Researcher: The target is an acetyltransferase from Actinomycetes: MDVAVSDAPERKRYEARTGDEVAGFAEYMLTDEMIVFTHTEVDPAYEGKGVGGALVRGALDHVRGSGRSVLPLCPFVKGWIQRHPDYADMVYKGRPSRVSD

The starting binder is a nanobody: QVQLVESGGGLVQAGGSLRLSCAASGRILSDGLMGWFRQAPGKEREFVAVVKWSSGSTDYAHSVKGRFTISRDNAKNTVYLQMNSLKPEDTAVYYCAVIQPVDPFNAAIYWGQGTQVTVSS

Backbone model:
Amino acid sequence: MDVAVSDAPERKRYEARTGDEVAGFAEYMLTDEMIVFTHTEVDPAYEGKGVGGALVRGALDHVRGSGRSVLPLCPFVKGWIQRHPDYADMVYKGRPSRVSD
Amino acid sequence: QVQLVESGGGLVQAGGSLRLSCAASGRILSDGLMGWFRQAPGKEREFVAVVKWSSGSTDYAHSVKGRFTISRDNAKNTVYLQMNSLKPEDTAVYYCAVIQPVDPFNAAIYWGQGTQVTVSS
């Protein structure tokens, strides 16, 4: 189904809307260099209709324009990125496994 | 380099309280995050609570909002997790984490060893 995805910074989340209804949202915290996704929820009435995928894609496309990298603490956003490797360049990396310095 | 040591875990009856502590050795950057994750047997590690190191602003998993409170003491390089109204579903190993940028293209995630919390019915 079609949803409109937008940033709602006053609520610290991205929202997927159909008409006047919020079909799902992805909550976040910001730092200067990161957006940290902490919780994602899709309304049960909209499950299985592609809302979660549209929500994450729309949010990440918007974040790409902002210049922040993504830390996906919530499992839904993390799993979505794992299945869409063309978005992997946006993810903050962990500490390198080898200490060179 | 940041090393993390959790403490305060244990066995508690449902409805009870525990306070976890996590002391960091090493530098926590002002733009860093420090927080708590948990892992129940057979489940993936999940977010619990986080505090932004510079401002003290916080965020919580929905399952713990209103029951758990994260706080920080910058002078001691320490975060605390006050866990109230505990439920058997809160049973897990609780891990402290620090997340911070280490260069323009990378962030580091440092984990503690974990502390067991068991909530009996």

Where do they meet?

Modeller: Mainly along target strands carrying Met29, Met34, Val36, Thr38 and Leu71, with Leu73 and Tyr92 in nearby loops and acidic residues at the margin. Numbering is sequential along each chain, not an antibody scheme. Every structure and outcome here is computed, and none is measured.

Researcher: What does the first round show, with tyrosine in place of Asp31 in CDR1 and threonine in place of Lys52 in CDR2?

Modeller: The pair is predicted to be tolerated, with no gain, so the starting design stays. Asp31 lies near the target's like-charged Asp32 and Glu33, and Lys52 hydrogen-bonds to the target's Leu30 backbone. Relieved repulsion might offset a lost bond, but the variant's placement is too uncertain to tell.

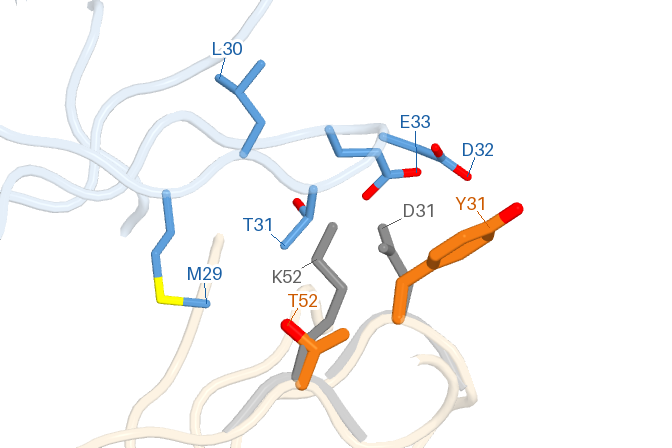
Tyrosine in place of Asp31 and threonine in place of Lys52, overlaid on the earlier pose near target Leu30, Asp32 and Glu33, with old side chains gray, new ones orange and target residues blue. Only one of the repeated predictions is pictured each time, with dashes for its possible hydrogen bonds; the discussion ignores those that don't recur across predictions.

Researcher: And glutamate in place of Ile99 with asparagine in place of Pro101, both in CDR3?

Modeller: That variant is predicted to bind worse and is set aside. Ile99 rests against target Met34 and Leu71, and Pro101 against target Glu33. No reliable pose emerges, though a charge probably suits that oily patch poorly.

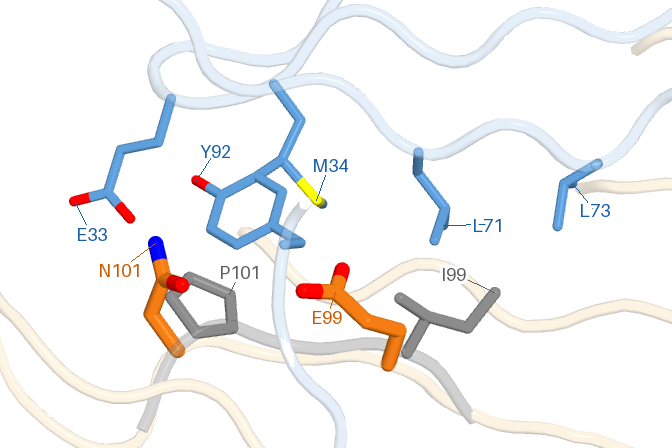
Glutamate in place of Ile99 and asparagine in place of Pro101, overlaid on the earlier pose near target Glu33, Met34 and Leu71.

Researcher: What about glutamine in place of Pro104 and tyrosine in place of Ile109, also in CDR3?

Modeller: These are predicted to be strongly advantageous, giving a new best design so far. Ile109 only grazes target Leu71 and Gly94, whereas tyrosine's broad ring lies against both. Pro104 has no lasting contact, but Gln104's backbone hydrogen-bonds to target Ser69. The pose also shifts, so neither replacement can take sole credit.

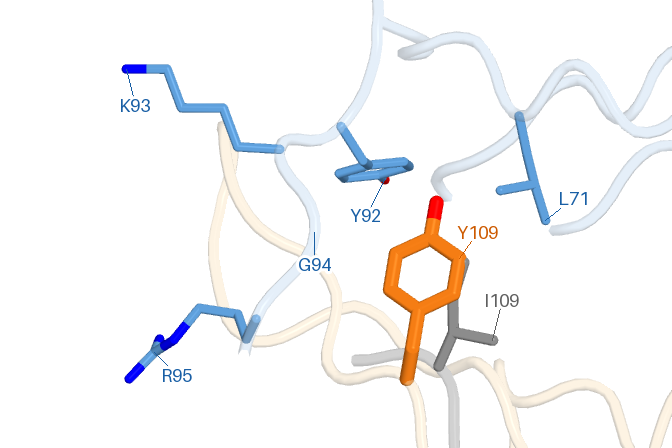
Tyrosine in place of Ile109, beside target Leu71, Tyr92 and Gly94.

Researcher: How do leucine in place of Phe105 and glutamate in place of Ala107 fare in that loop?

Modeller: They are predicted to be tolerated, without improvement, and are not kept. Both positions lose backbone hydrogen bonds to target Lys93. As the pose moves, the binder's Ala108 takes over Ala107's contact with target Tyr92, which may compensate.

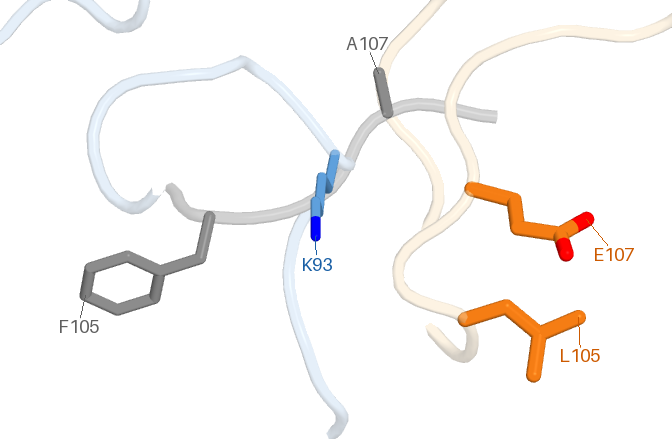
Leucine in place of Phe105 and glutamate in place of Ala107, near target Lys93, with the old binder overlaid on the new pose.

Researcher: And serine in place of Gly32 in CDR1, with glutamate in place of Asp103 in CDR3?

Modeller: Predicted binding is about unchanged, so the best design so far stands. Position 32 makes no stable contact either way, and both acids at 103 merely brush target Tyr92.

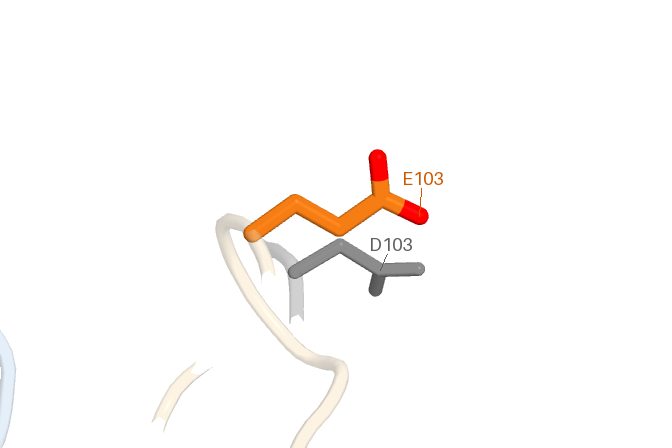
Glutamate in place of Asp103, with no target residue close enough to draw.

Researcher: Suppose glutamate in place of Asp103 comes with leucine in place of Lys52 in CDR2?

Modeller: This combination is predicted to bind better and becomes the best design so far. Leucine gives up lysine's hydrogen bond to target Leu30, keeps the contact with target Thr31 and adds one with target Met29. Glu103 remains peripheral, so the nonpolar fit is the likelier cause. The binder's Phe105 also settles against target Ser69.

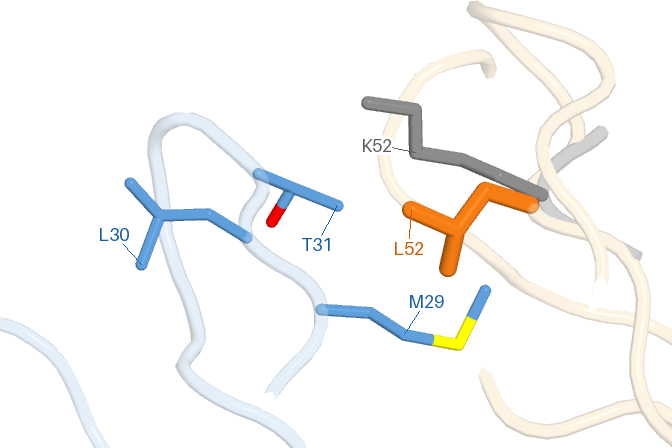
Leucine in place of Lys52, beside target Met29, Leu30 and Thr31.

Researcher: What follows from tryptophan in place of Leu52 and threonine in place of Ala107?

Modeller: The variant is predicted to bind far worse and is dropped. Leu52 fits against target Met29 and Thr31, and Ala107 against target Tyr92. Either larger side chain could crowd its spot, but without a dependable pose that is conjecture.

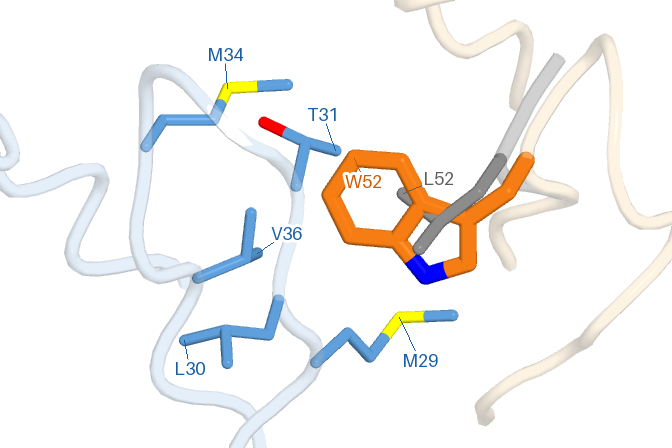
Tryptophan in place of Leu52, overlaid on the earlier pose near target Met29 and Thr31.

Researcher: And serine in place of Asn106 with aspartate in place of Ala107, in CDR3?

Modeller: They are predicted to be damaging and are left behind. Position 106 only skims the target either way. Asp107 loses alanine's contact with target Tyr92 and its backbone bond to target Lys93, and the shifted binder's Phe105 leaves target Ser69. Since glutamate at 107 is tolerated in an earlier pairing, charge alone seems an insufficient explanation.

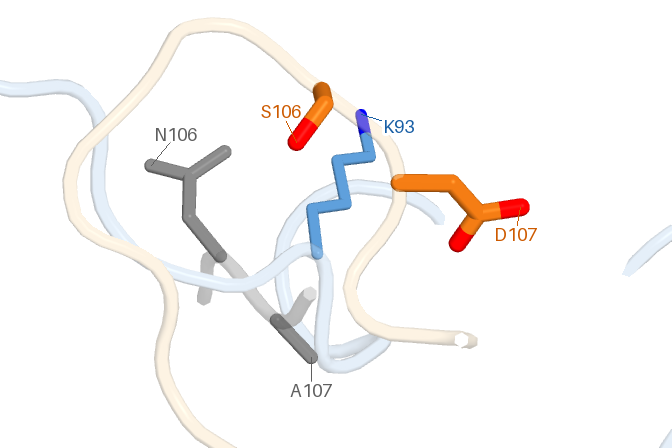
Aspartate in place of Ala107 and serine in place of Asn106, near target Lys93, with the old binder overlaid on the new pose.

Researcher: How about serine in place of Gly32 together with phenylalanine in place of Tyr109?

Modeller: This round is predicted to be advantageous, and both replacements enter the best design so far. Without its hydroxyl, the ring at 109 stays against target Leu71 and Gly94 and trades target Pro96 for Tyr92. Ser32 holds no lasting contact, so better aromatic packing is the more plausible reason.

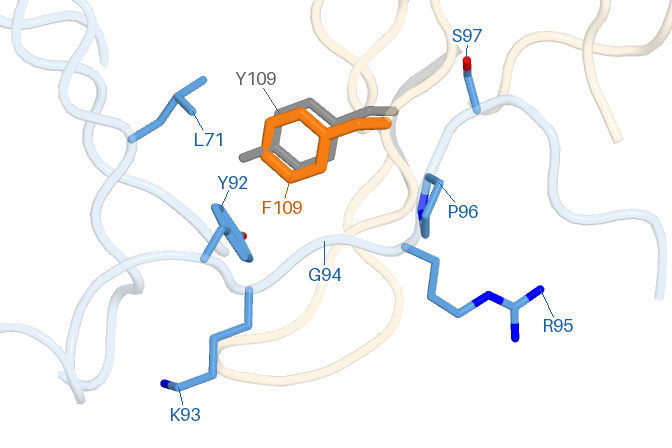
Phenylalanine in place of Tyr109, beside target Leu71, Tyr92, Gly94 and Pro96.

Researcher: What do tyrosine in place of Leu52 and asparagine in place of Asp59 do in CDR2?

Modeller: The result is predicted to bind worse, so neither stays. Tyr52 gains a hydrogen bond to the target's Asp32 backbone, and Asn59 removes a like charge near target Glu27. However, Asp59's hydrogen bond to target Thr38 disappears, and both positions, along with the binder's Val50, leave target Met29. Those losses apparently outweigh the gains.

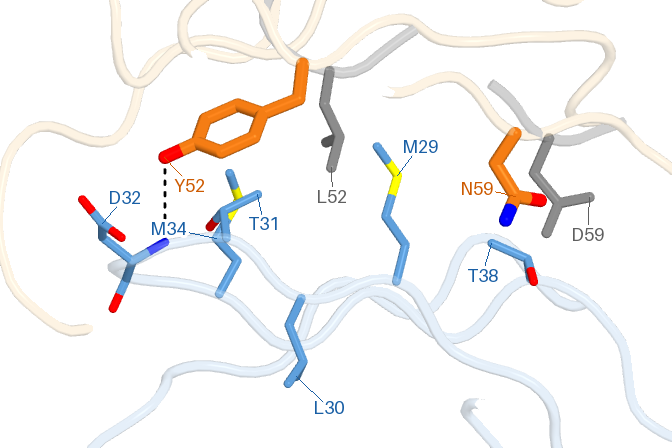
Tyrosine in place of Leu52 and asparagine in place of Asp59, near target Met29, Asp32 and Thr38.

Researcher: And serine in place of Leu33 in CDR1, with histidine in place of Tyr110 in CDR3?

Modeller: They are predicted to be severely damaging and are discarded. Leu33 covers target Met34 and Val36, which a small polar serine could hardly do, while Tyr110 has no consistent target contact. The variant cannot be placed reliably, so the cause stays uncertain.

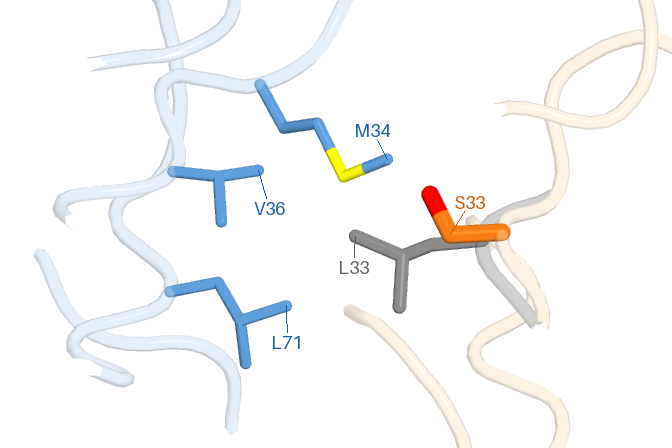
Serine in place of Leu33, overlaid on the earlier pose near target Met34, Val36 and Leu71.

Researcher: What about serine in place of Phe105 and asparagine in place of Tyr110?

Modeller: This design is predicted to bind much worse and goes no further. Phe105 nestles against target Ser69 and Met90, with backbone bonds to target Ser69 and Lys93. Serine keeps none of this, and the pose shifts. Position 110 stays off the target, though it could influence the loop's shape.

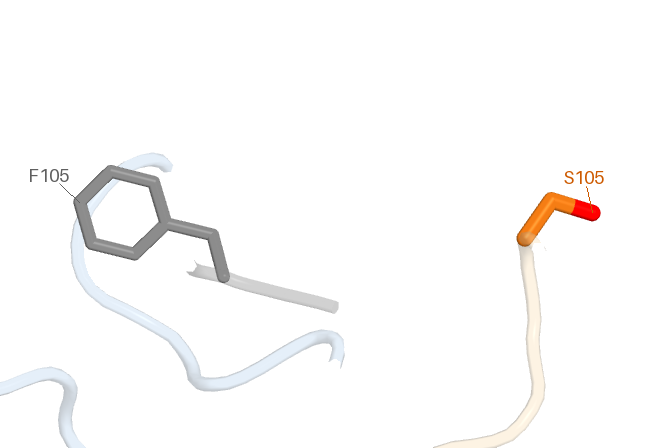
Serine in place of Phe105, with the old binder overlaid on the new pose and no target residue close enough to draw.

Researcher: And glutamate in place of Asp59 with leucine in place of Phe105?

Modeller: The pair is predicted to be highly damaging and is not adopted. Glu59 stays near target Glu27 but loses the hydrogen bond to target Thr38. Leu105 keeps target Met90 and the Lys93 bond, yet leaves Ser69. Leucine there is tolerated in an earlier round, so the longer acid or the changed background may matter.

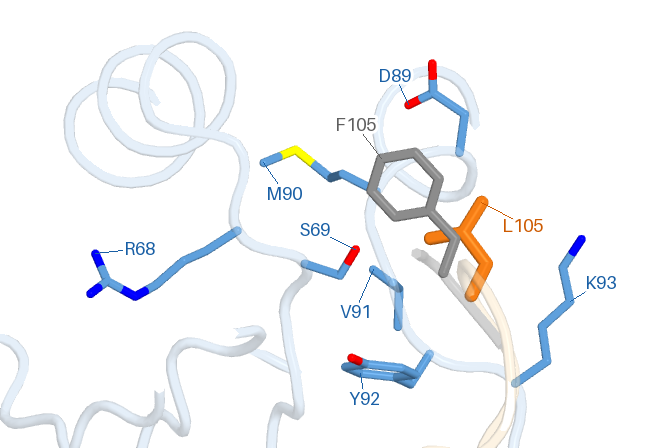
Leucine in place of Phe105, among target Ser69, Asp89, Met90, Val91 and Lys93.

Researcher: How do isoleucine in place of Asp31 and tryptophan in place of Phe109 compare?

Modeller: They leave a design predicted to bind worse, and the best design so far holds. Ile31 swaps repulsion from target Glu33 for direct contact. Trp109 retains target Leu71 but loses Tyr92 and Gly94, suggesting its double ring fits poorly.

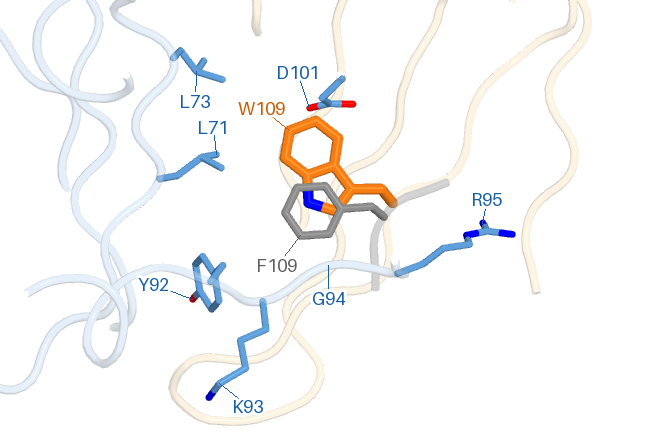
Tryptophan in place of Phe109, near target Leu71, Tyr92 and Gly94.

Researcher: And isoleucine in place of Leu52 with alanine in place of Phe109?

Modeller: A large predicted loss of binding rules this variant out. Ile52 still meets target Met29 and Thr31. Ala109 gains a backbone bond to target Ser97 but vacates the ring's site, and the binder's Gln104 and Phe105 lose their hydrogen bonds. The missing ring is a likely contributor.

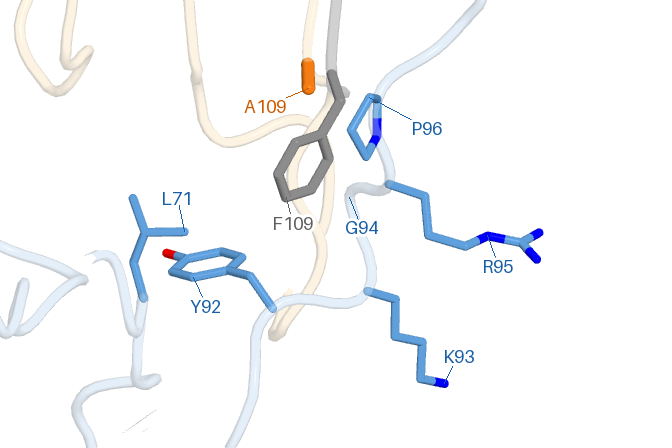
Alanine in place of Phe109, near target Leu71, Tyr92 and Gly94.

Researcher: What if isoleucine in place of Leu52 comes with leucine in place of Pro101?

Modeller: That is predicted to bind far worse and is rejected. Ile52 preserves leucine's partners, and Leu101 keeps target Tyr92 while adding Glu33. The binder's Phe109 leaves target Tyr92 and its Val50 leaves target Leu73, but these changes hardly explain so large a drop. Proline's rigidity or leucine's shape may count.

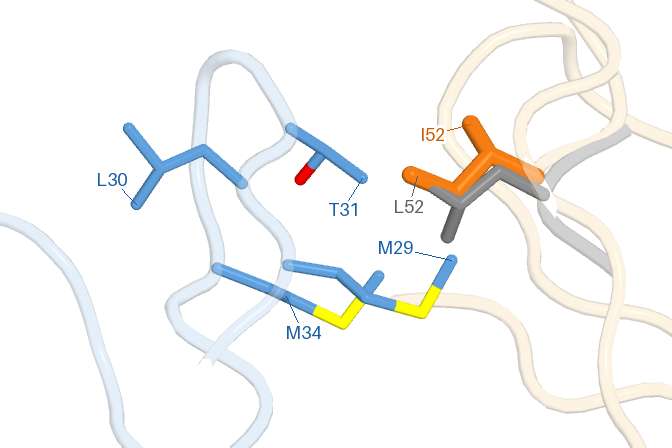
Isoleucine in place of Leu52, beside target Met29, Thr31 and Met34.

Researcher: And phenylalanine in place of Gln104 with aspartate in place of Phe105?

Modeller: These replacements are predicted to be very damaging and are not retained. Gln104's hydrogen bond to the target's Gly67 backbone goes, as do all of Phe105's contacts, and the pose shifts. A carboxylate is presumably a poor substitute for a ring beside target Met90.

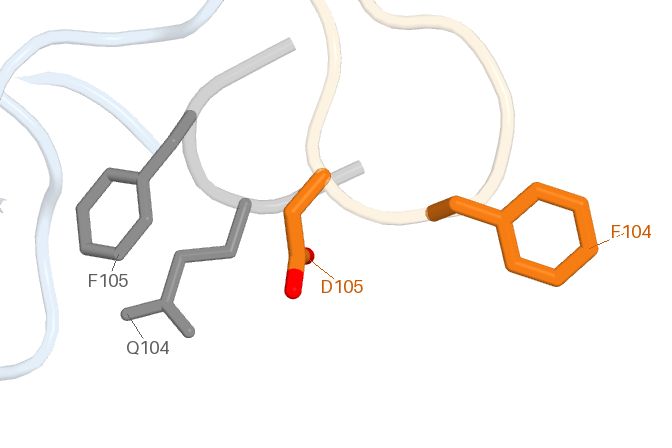
Phenylalanine in place of Gln104 and aspartate in place of Phe105, with the old binder overlaid on the new pose and no target residue close enough to draw.

Researcher: Which design comes out best overall?

Modeller: The one carrying Ser32, Leu52, Glu103, Gln104 and Phe109. It is predicted to bind far better than the start, with a confidently modelled interface: QVQLVESGGGLVQAGGSLRLSCAASGRILSDSLMGWFRQAPGKEREFVAVVLWSSGSTDYAHSVKGRFTISRDNAKNTVYLQMNSLKPEDTAVYYCAVIQPVEQFNAAFYWGQGTQVTVSS

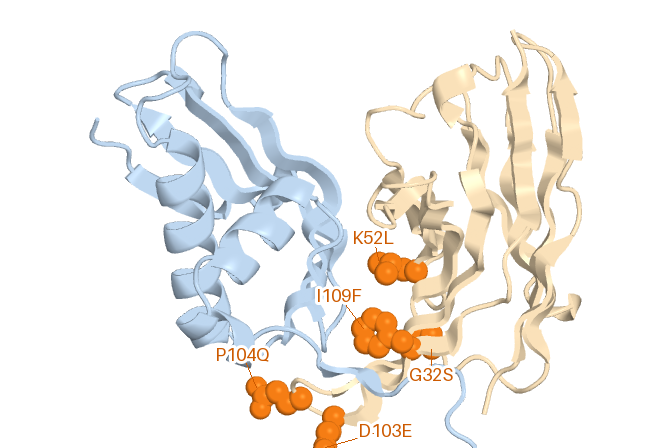
The final complex, with the target pale blue, the binder pale orange and side chains that differ from the start as orange spheres.

Researcher: So what does this target want from a binder?

Modeller: The predictions favor well-fitted nonpolar side chains: phenylalanine at binder position 109 against target Leu71, Tyr92 and Gly94, phenylalanine at 105 against target Ser69 and Met90, leucine at 52 against target Met29, and leucine at 33 over target Met34 and Val36. The binder's Phe37, Phe47 and Val50 cover target Leu73, and its Ile99 meets target Leu71.

Hydrogen bonds complete the favored interface, from binder Asp59 to target Thr38, from binder Gln104 to target Gly67, and from the backbone of binder Phe105 and Ala107 to target Lys93.

The predictions argue against tryptophan or alanine at 109, larger rings or isoleucine at 52, small polar residues at 33 or 105, a charge at 99, and replacing Asp59 or Pro101. Because every replacement comes paired with another, each single-position preference remains an inference.